# Nanobody design against a putative bacterial pre-16S rRNA nuclease

Target sequence: MTILGLDIGIKRTGVAISNEISSLCTPLDYISSKDNFLEKISKIIEDKKVEKIIIGLPKLLSGREGERAKYSRSISNLIKSKHKTIKVIMWDERLTTKQAEKYLKELDSNKRKIKDKIDSASAVLILENYLVSKGNL

Starting nanobody, with both chains numbered sequentially: QVQLVESGGGLVQPGRSLRLSCAASGYIFRFLSMAWYRQAPGKQRELVASIFSGYTPLYADSVKGRFTISRDNGKNTVYLQMNSLKPEDTAVYYCNVMGRDYWGQGTQVTVSS

Predicted structure:
Amino acid sequence: MTILGLDIGIKRTGVAISNEISSLCTPLDYISSKDNFLEKISKIIEDKKVEKIIIGLPKLLSGREGERAKYSRSISNLIKSKHKTIKVIMWDERLTTKQAEKYLKELDSNKRKIKDKIDSASAVLILENYLVSKGNL
Amino acid sequence: QVQLVESGGGLVQPGRSLRLSCAASGYIFRFLSMAWYRQAPGKQRELVASIFSGYTPLYADSVKGRFTISRDNGKNTVYLQMNSLKPEDTAVYYCNVMGRDYWGQGTQVTVSS
């Protein structure tokens, strides 16, 4: 099955996609907050025949949910409302977020040509981490 | 657990090439994002190149166009092809799982005339 990974941010959403056997993950271009987010996500779902979406759930270190987590849940609800057959899973990204921050600092994120794929690096890590955790690997 | 061993370093003249190899153990290698890092004396370790499980590569600006990262999931190996080497590329090179804080011994690359 093809699985979509999302790292939902205020200005940008990182996007990653698996192959049809849920084993290899590839970054897609991020979605800007200036774009019609739901329309762009729906197009990916339809074009790639996505069956499951993993959304990173940024929790505070205490384990409580802040405003970013509430926003991510509201996006999950909008996707479920529009795509009733899609399974949406909220995934704890606390460790993945730290890794993505280190990665982005080291790549010098000022470069335009690779910036979109850098912005999706955390989405790839979320999706890879989810697939490994499911023990099929 | 993935265990990683770097090899292929050496002393070369500017403008020459080297190919680094990273042998991984563990059956989950093909599902992990992998990277090459380097650390020159007196400097912080920096990311050189990364490759996602889906084979998409990313490069630091300082090596783009000269270095190529690749992976062979059948051999559990990651490679760094380093062309047009410069003295500034002199460092210990490390292979790692992206975002992991555990480091091997690395392989020394020295570029000098």

Every structure and binding outcome here comes from computation rather than experiment.

## Trial 1: S33N+S53V

Bearing S33N+S53V, the binder is predicted to bind far less strongly than the starting design, which serves as the current lead. In the lead, S33 (CDR1) and S53 (CDR2) hydrogen-bond to target E128 through both backbone and side chain, and S53 also bonds to the backbone of target C25. Valine has no hydroxyl and asparagine is longer than serine, so either could upset this network. The variant has no reliable placement and is dropped.

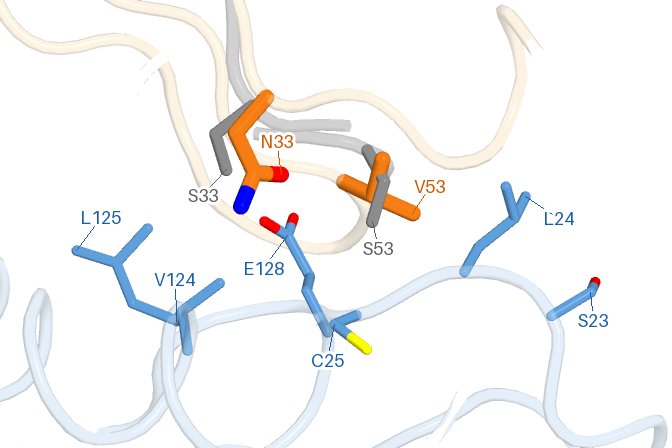
S33N+S53V laid onto the earlier pose near target C25 and E128, with old side chains gray, new ones orange and target residues blue. Throughout, dashed lines are the polar contacts of just the one model drawn; the text follows the consensus of the predictions, so the two can differ.

## Trial 2: L32Y+S50R+F52L

Binding-wise, the L32Y+S50R+F52L variant is predicted to be severely impaired. Binder L32 only grazes target E128, as binder S50 does target Y103, while F52 in CDR2 rests against target P27, A121 and V124. Leucine may cover that nonpolar patch less well, and arginine may crowd position 50, but the modeled pose is too uncertain to tell.

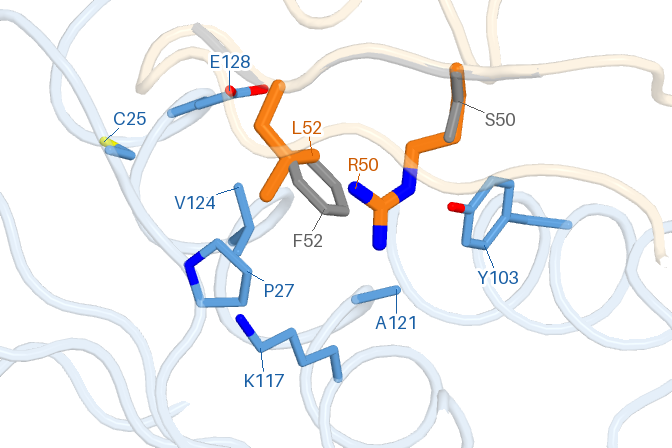
F52L and S50R laid onto the earlier pose near target P27, Y103, A121 and V124.

## Trial 3: R30H+F52Y+L58W

Modeling suggests that R30H+F52Y+L58W greatly loosens binding versus the current lead. Binder R30 is peripheral, brushing target S23 and L24. The other changes add a hydroxyl to the F52 ring and a bulky indole where binder L58 meets target K117 and I118. Either might fit poorly, though no dependable complex emerges to show it.

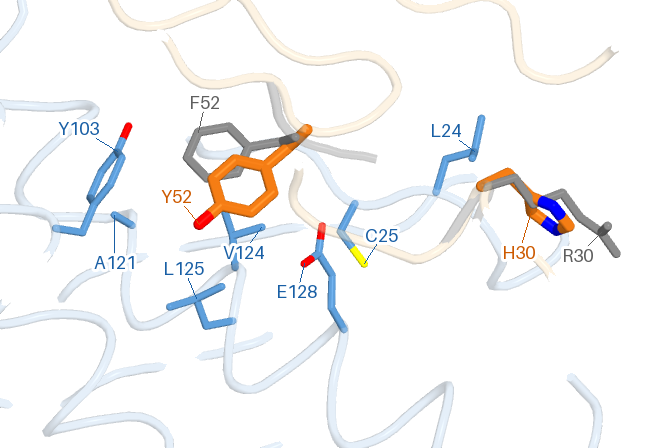
F52Y and R30H laid onto the earlier pose near target L24, A121 and V124.

## Trial 4: G54R+M98D

The G54R+M98D variant is predicted to be a much weaker binder than the current lead, with no settled pose. Binder G54 makes a backbone-to-backbone hydrogen bond with target C25, which may rely on glycine's conformational freedom. M98 in CDR3 lies against target Y103, where aspartate would replace a greasy contact with a charge that is costly to bury.

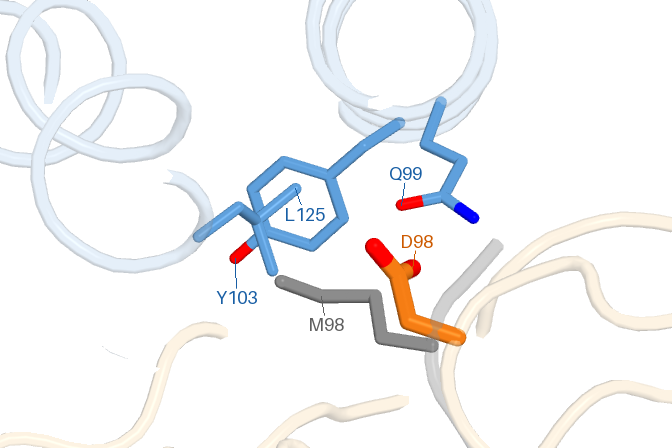
M98D laid onto the earlier pose near target Q99, Y103 and L125.

## Trial 5: S50A+G99A

The S50A+G99A variant is predicted to show far stronger binding, and it becomes the current lead. Neither alanine does much directly. Binder position 50 loses its faint touch on target Y103, and binder position 99 trades a glancing contact with target Q99 for one with T96.

The pose shifts, however. Binder L32 gains contact with target V132, binder Y37 moves from target E106 to Y103, and binder S53 sits closer against target E128. Binder M98 leaves target Y103 for A100 and L104, and the salt bridge from binder D101 to target K102 is lost. The gain may come from this reseating, and neither change can be credited alone.

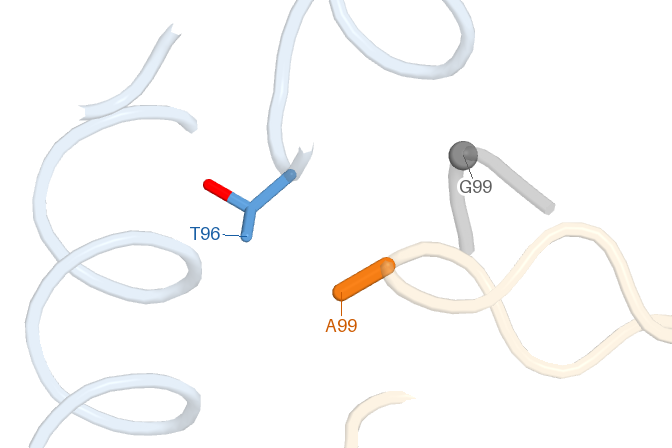
G99A near target T96, with the old binder laid onto the new pose.

## Trial 6: R30Y+F52E+S53E

With R30Y+F52E+S53E, the binder is expected to hold the target far less strongly, and its placement becomes uncertain. Binder R30 has only a marginal contact with target L24 to lose. F52E, though, puts a charge on the nonpolar patch of target P27, A121 and V124, and S53E replaces a hydrogen-bond donor to target E128 with a like charge. Both are plausible liabilities.

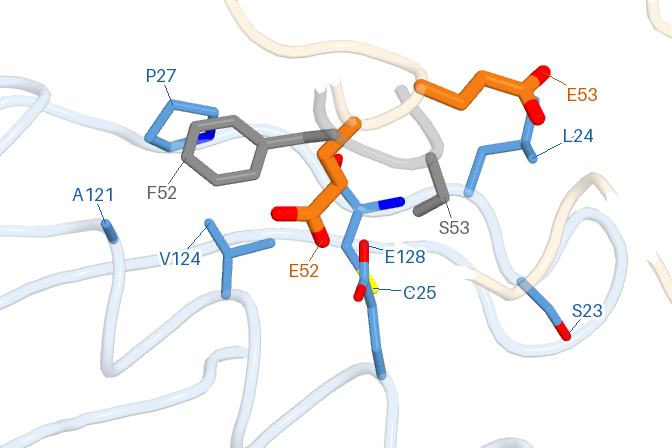
F52E and S53E laid onto the earlier pose near target P27, A121, V124 and E128.

## Trial 7: M98I+A99L

In predicted binding, the M98I+A99L variant is heavily impaired. In the current lead's CDR3, M98 contacts target A100 and L104, and A99 just reaches target T96. Both replacements keep the loop hydrophobic while altering its shape. No trustworthy pose results, and the old contacts do not explain why.

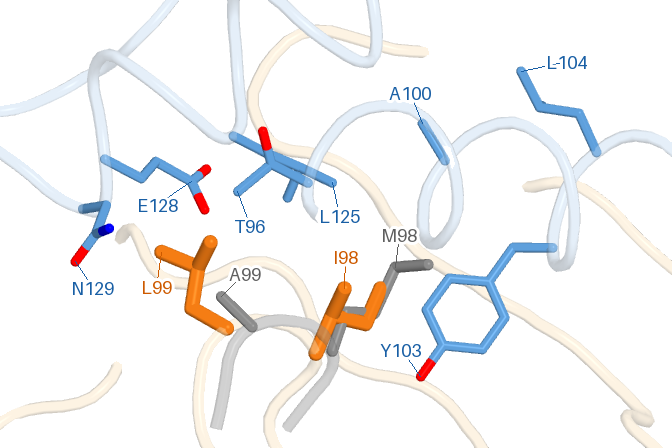
M98I+A99L near target T96, A100, L104 and L125.

## Trial 8: Y27I+F31H+F52W

The modeling indicates that Y27I+F31H+F52W sharply loosens binding and leaves the pose unresolved. Binder Y27 has no lasting target contact, but F31 in CDR1 lies against target S23, L24 and L137. Histidine offers those leucines a smaller, more polar ring, while tryptophan may be too large for the site that binder F52 fills.

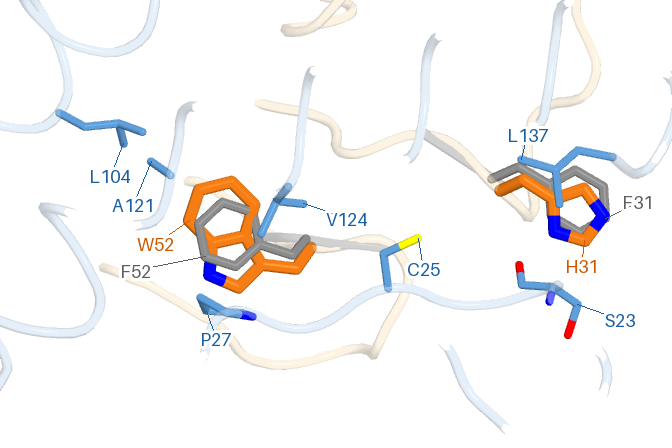
F52W and F31H near target S23, P27, V124 and L137.

## Trial 9: S33N+L58F+M98Y

The S33N+L58F+M98Y variant is computed to be a far weaker binder than the current lead. It again alters binder S33, a partner of target E128. It also puts rigid rings where binder L58 now meets target L107 and I118, and where binder M98 meets target A100 and L104. Crowding is possible, but there is no credible pose to check.

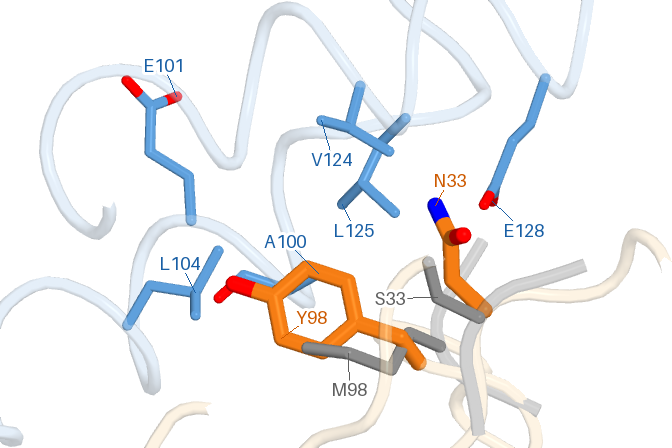
M98Y and S33N laid onto the earlier pose near target A100, L104 and E128.

## Trial 10: S33R+T56V

The S33R+T56V variant is expected to bind much more weakly than the current lead, and it finds no clear placement. Arginine could in principle pair with target E128, but binder position 33 is already close enough to bond through its backbone, so a long side chain may lack room. T56V keeps the shape of the CDR2 residue touching target P27 but removes its hydroxyl.

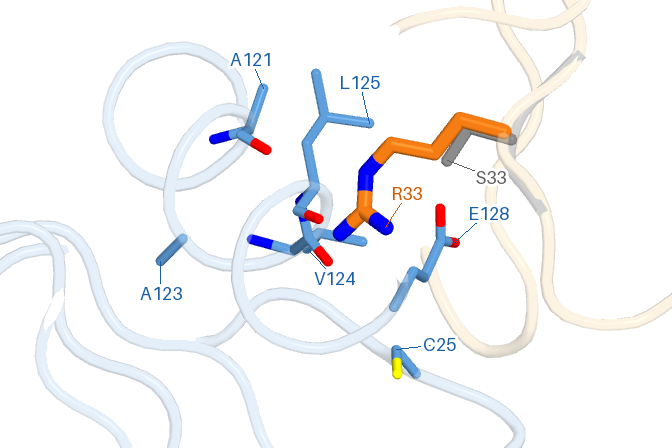
S33R laid onto the earlier pose near target V124, L125 and E128.

## Trial 11: L58I+M98I+A99L

Bearing L58I+M98I+A99L, the binder is predicted to bind more strongly, and it becomes the current lead. Binder I58 keeps target L107 and exchanges I118 for Y103. Binder I98 contacts target A100, Y103 and L125, and its backbone hydrogen-bonds to target T97. Binder L99 lies along target L125, E128 and N129, a much fuller contact than alanine made.

Elsewhere, binder Y37 leaves target Y103 to hydrogen-bond with target Q99, binder A50 meets target Y103, and binder D61 reaches target K113. The same CDR3 pair fared badly in trial 7, so L58I makes the difference in this background. It may let the branched side chains settle together around the target's helices, though it is never tested alone.

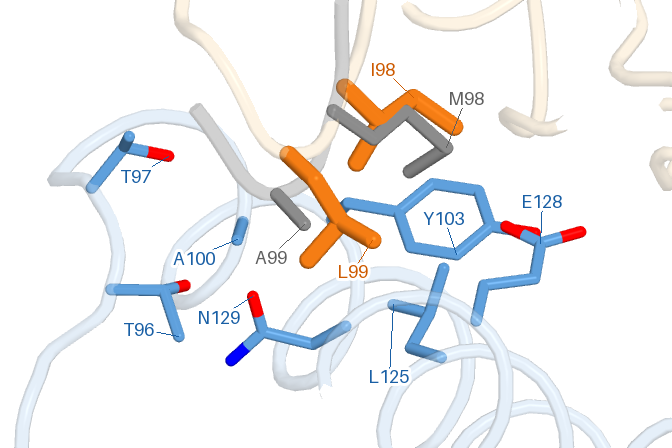
M98I and A99L near target T97, A100, Y103, L125 and N129.

## Trial 12: F31W+S33Y

For binding, the F31W+S33Y variant is predicted to be greatly impaired, with no convincing pose. Both changes enlarge CDR1 side chains. Tryptophan may overfill the site of binder F31 beside target S23, L24 and L137, and tyrosine is unlikely to reproduce the short-range bonding of binder S33 to target E128.

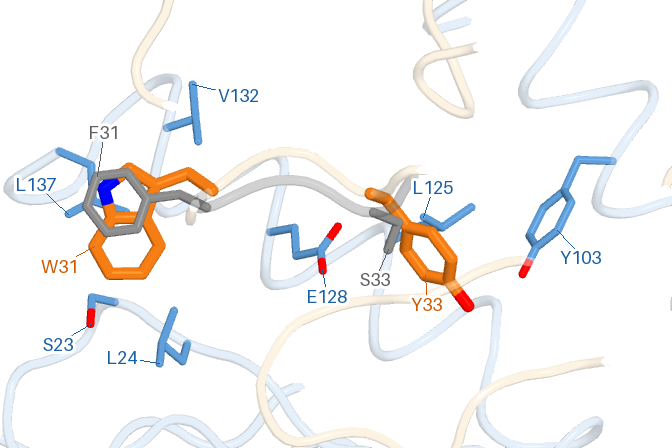
F31W+S33Y laid onto the earlier pose near target L24, E128 and L137.

## Trial 13: S33R+D101Q

Modeling suggests that S33R+D101Q loosens binding drastically versus the current lead and leaves the complex poorly defined. D101Q removes the charge from a CDR3 residue that rests against target Q99. S33R recurs from trial 10 with a different partner, which strengthens the suspicion that arginine does not suit the site beside target E128.

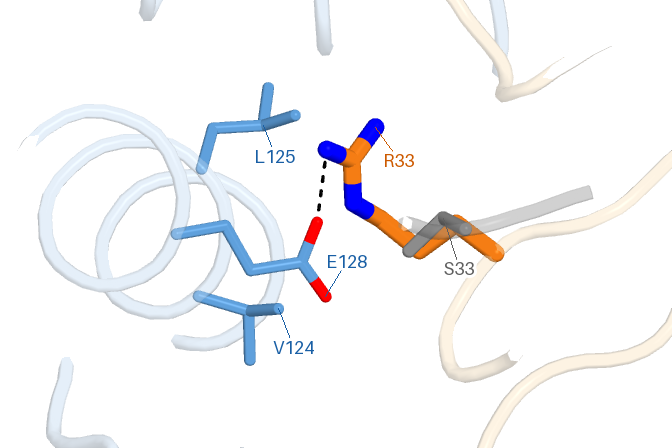
S33R near target V124, L125 and E128.

## Trial 14: S53L+Y59V+D101E

The S53L+Y59V+D101E variant is expected to be a far weaker binder than the current lead. Binder Y59 only skims target I114, and D101E lengthens the acid beside target Q99. S53L is the likeliest cause, since leucine has no hydroxyl to offer target C25 or E128, but without a reliable pose this remains an inference.

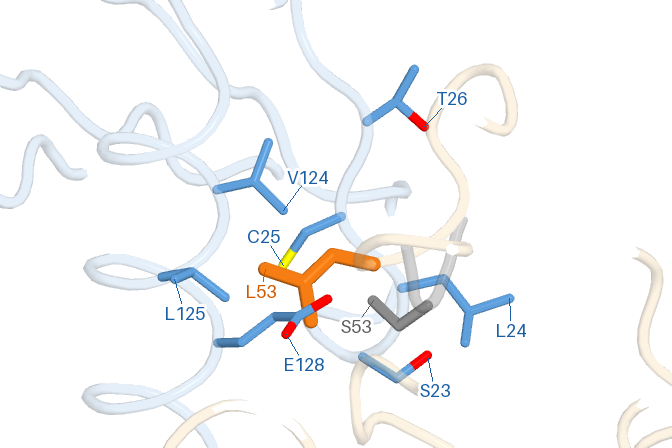
S53L laid onto the earlier pose near target L24, C25 and E128.

## Trial 15: A50S+I98L

The A50S+I98L variant is predicted to show much weaker binding than the current lead, and its pose is doubtful. Binder A50 and I98 both touch target Y103, with I98 also reaching target A100 and L125. Serine restores a hydroxyl beside the target's ring, and leucine moves the side-chain branch outward. That such modest changes cost so much suggests a close fit here.

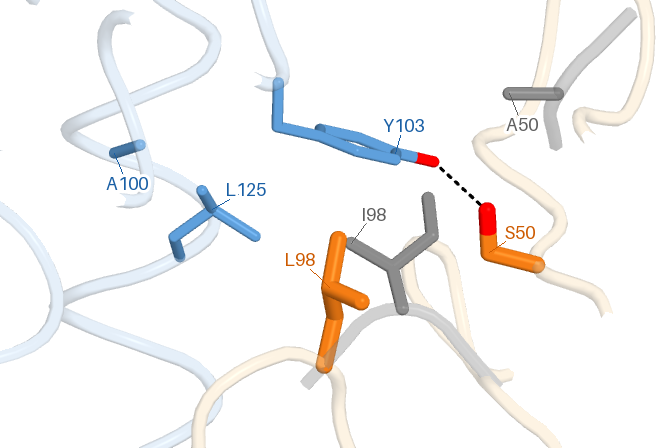
A50S+I98L near target A100, Y103 and L125.

## Trial 16: F31Y+Y55G

Bearing F31Y+Y55G, the binder is predicted to bind more strongly than the current lead, and both changes are kept. Binder Y31 retains the phenylalanine's contacts with target S23, L24 and L137. Binder Y55 only brushes target L24, and the glycine replacing it makes no persistent contact. Glycine might ease the CDR2 turn, but the contacts do not explain the gain or assign it to either change.

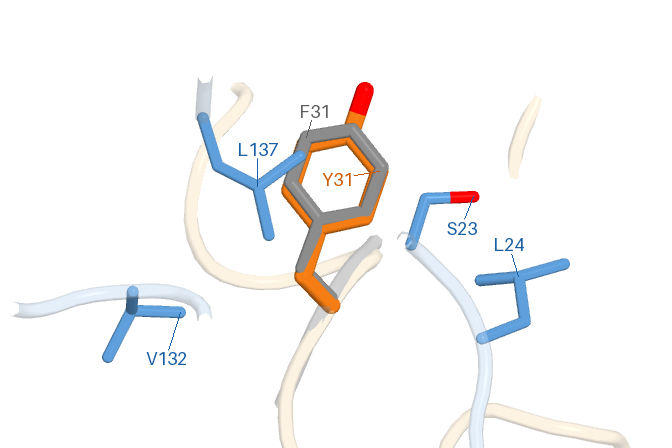
F31Y near target S23, L24, V132 and L137.

## The final design

The trial 16 variant is the best overall, with a confidently modeled interface and far stronger predicted binding than the start. It carries F31Y+S50A+Y55G+L58I+M98I+G99L.

Final sequence: QVQLVESGGGLVQPGRSLRLSCAASGYIFRYLSMAWYRQAPGKQRELVAAIFSGGTPIYADSVKGRFTISRDNGKNTVYLQMNSLKPEDTAVYYCNVILRDYWGQGTQVTVSS

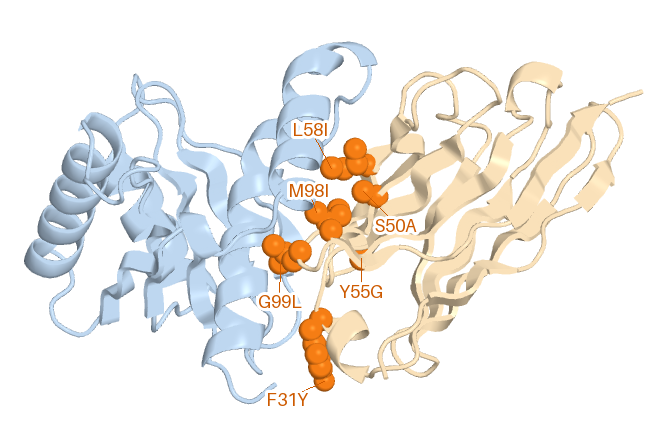
The whole final complex, with the target pale blue, the binder pale orange and side chains that differ from the start as orange spheres.

## What the target wants

The predictions favor small hydrogen-bonding residues at target E128 and the C25 backbone, supplied by binder S33 and S53, with G54 pairing backbone to backbone. Next to them, binder F52 covers target P27, A121 and V124. Every variant that alters one of these binder positions is predicted to bind far worse, although each also carries other changes.

On the target's helices, the predictions favor closely fitted aliphatic side chains: binder A50 and I98 against target Y103, binder I58 against target L107, and binder I98 and L99 against target L125. Positions 58, 98 and 99 are best treated as a set. Target Q99 takes hydrogen bonds from binder Y37 and N96, while phenylalanine or tyrosine at binder position 31 suits target L24 and L137.

The predictions argue against larger or charged residues at binder positions 33 and 53, even arginine facing target E128. They also disfavor acids at binder positions 52 and 98 and aromatic rings at 58 and 98. Binder position 55 appears to need no side chain, and the starting salt bridge to target K102 appears dispensable.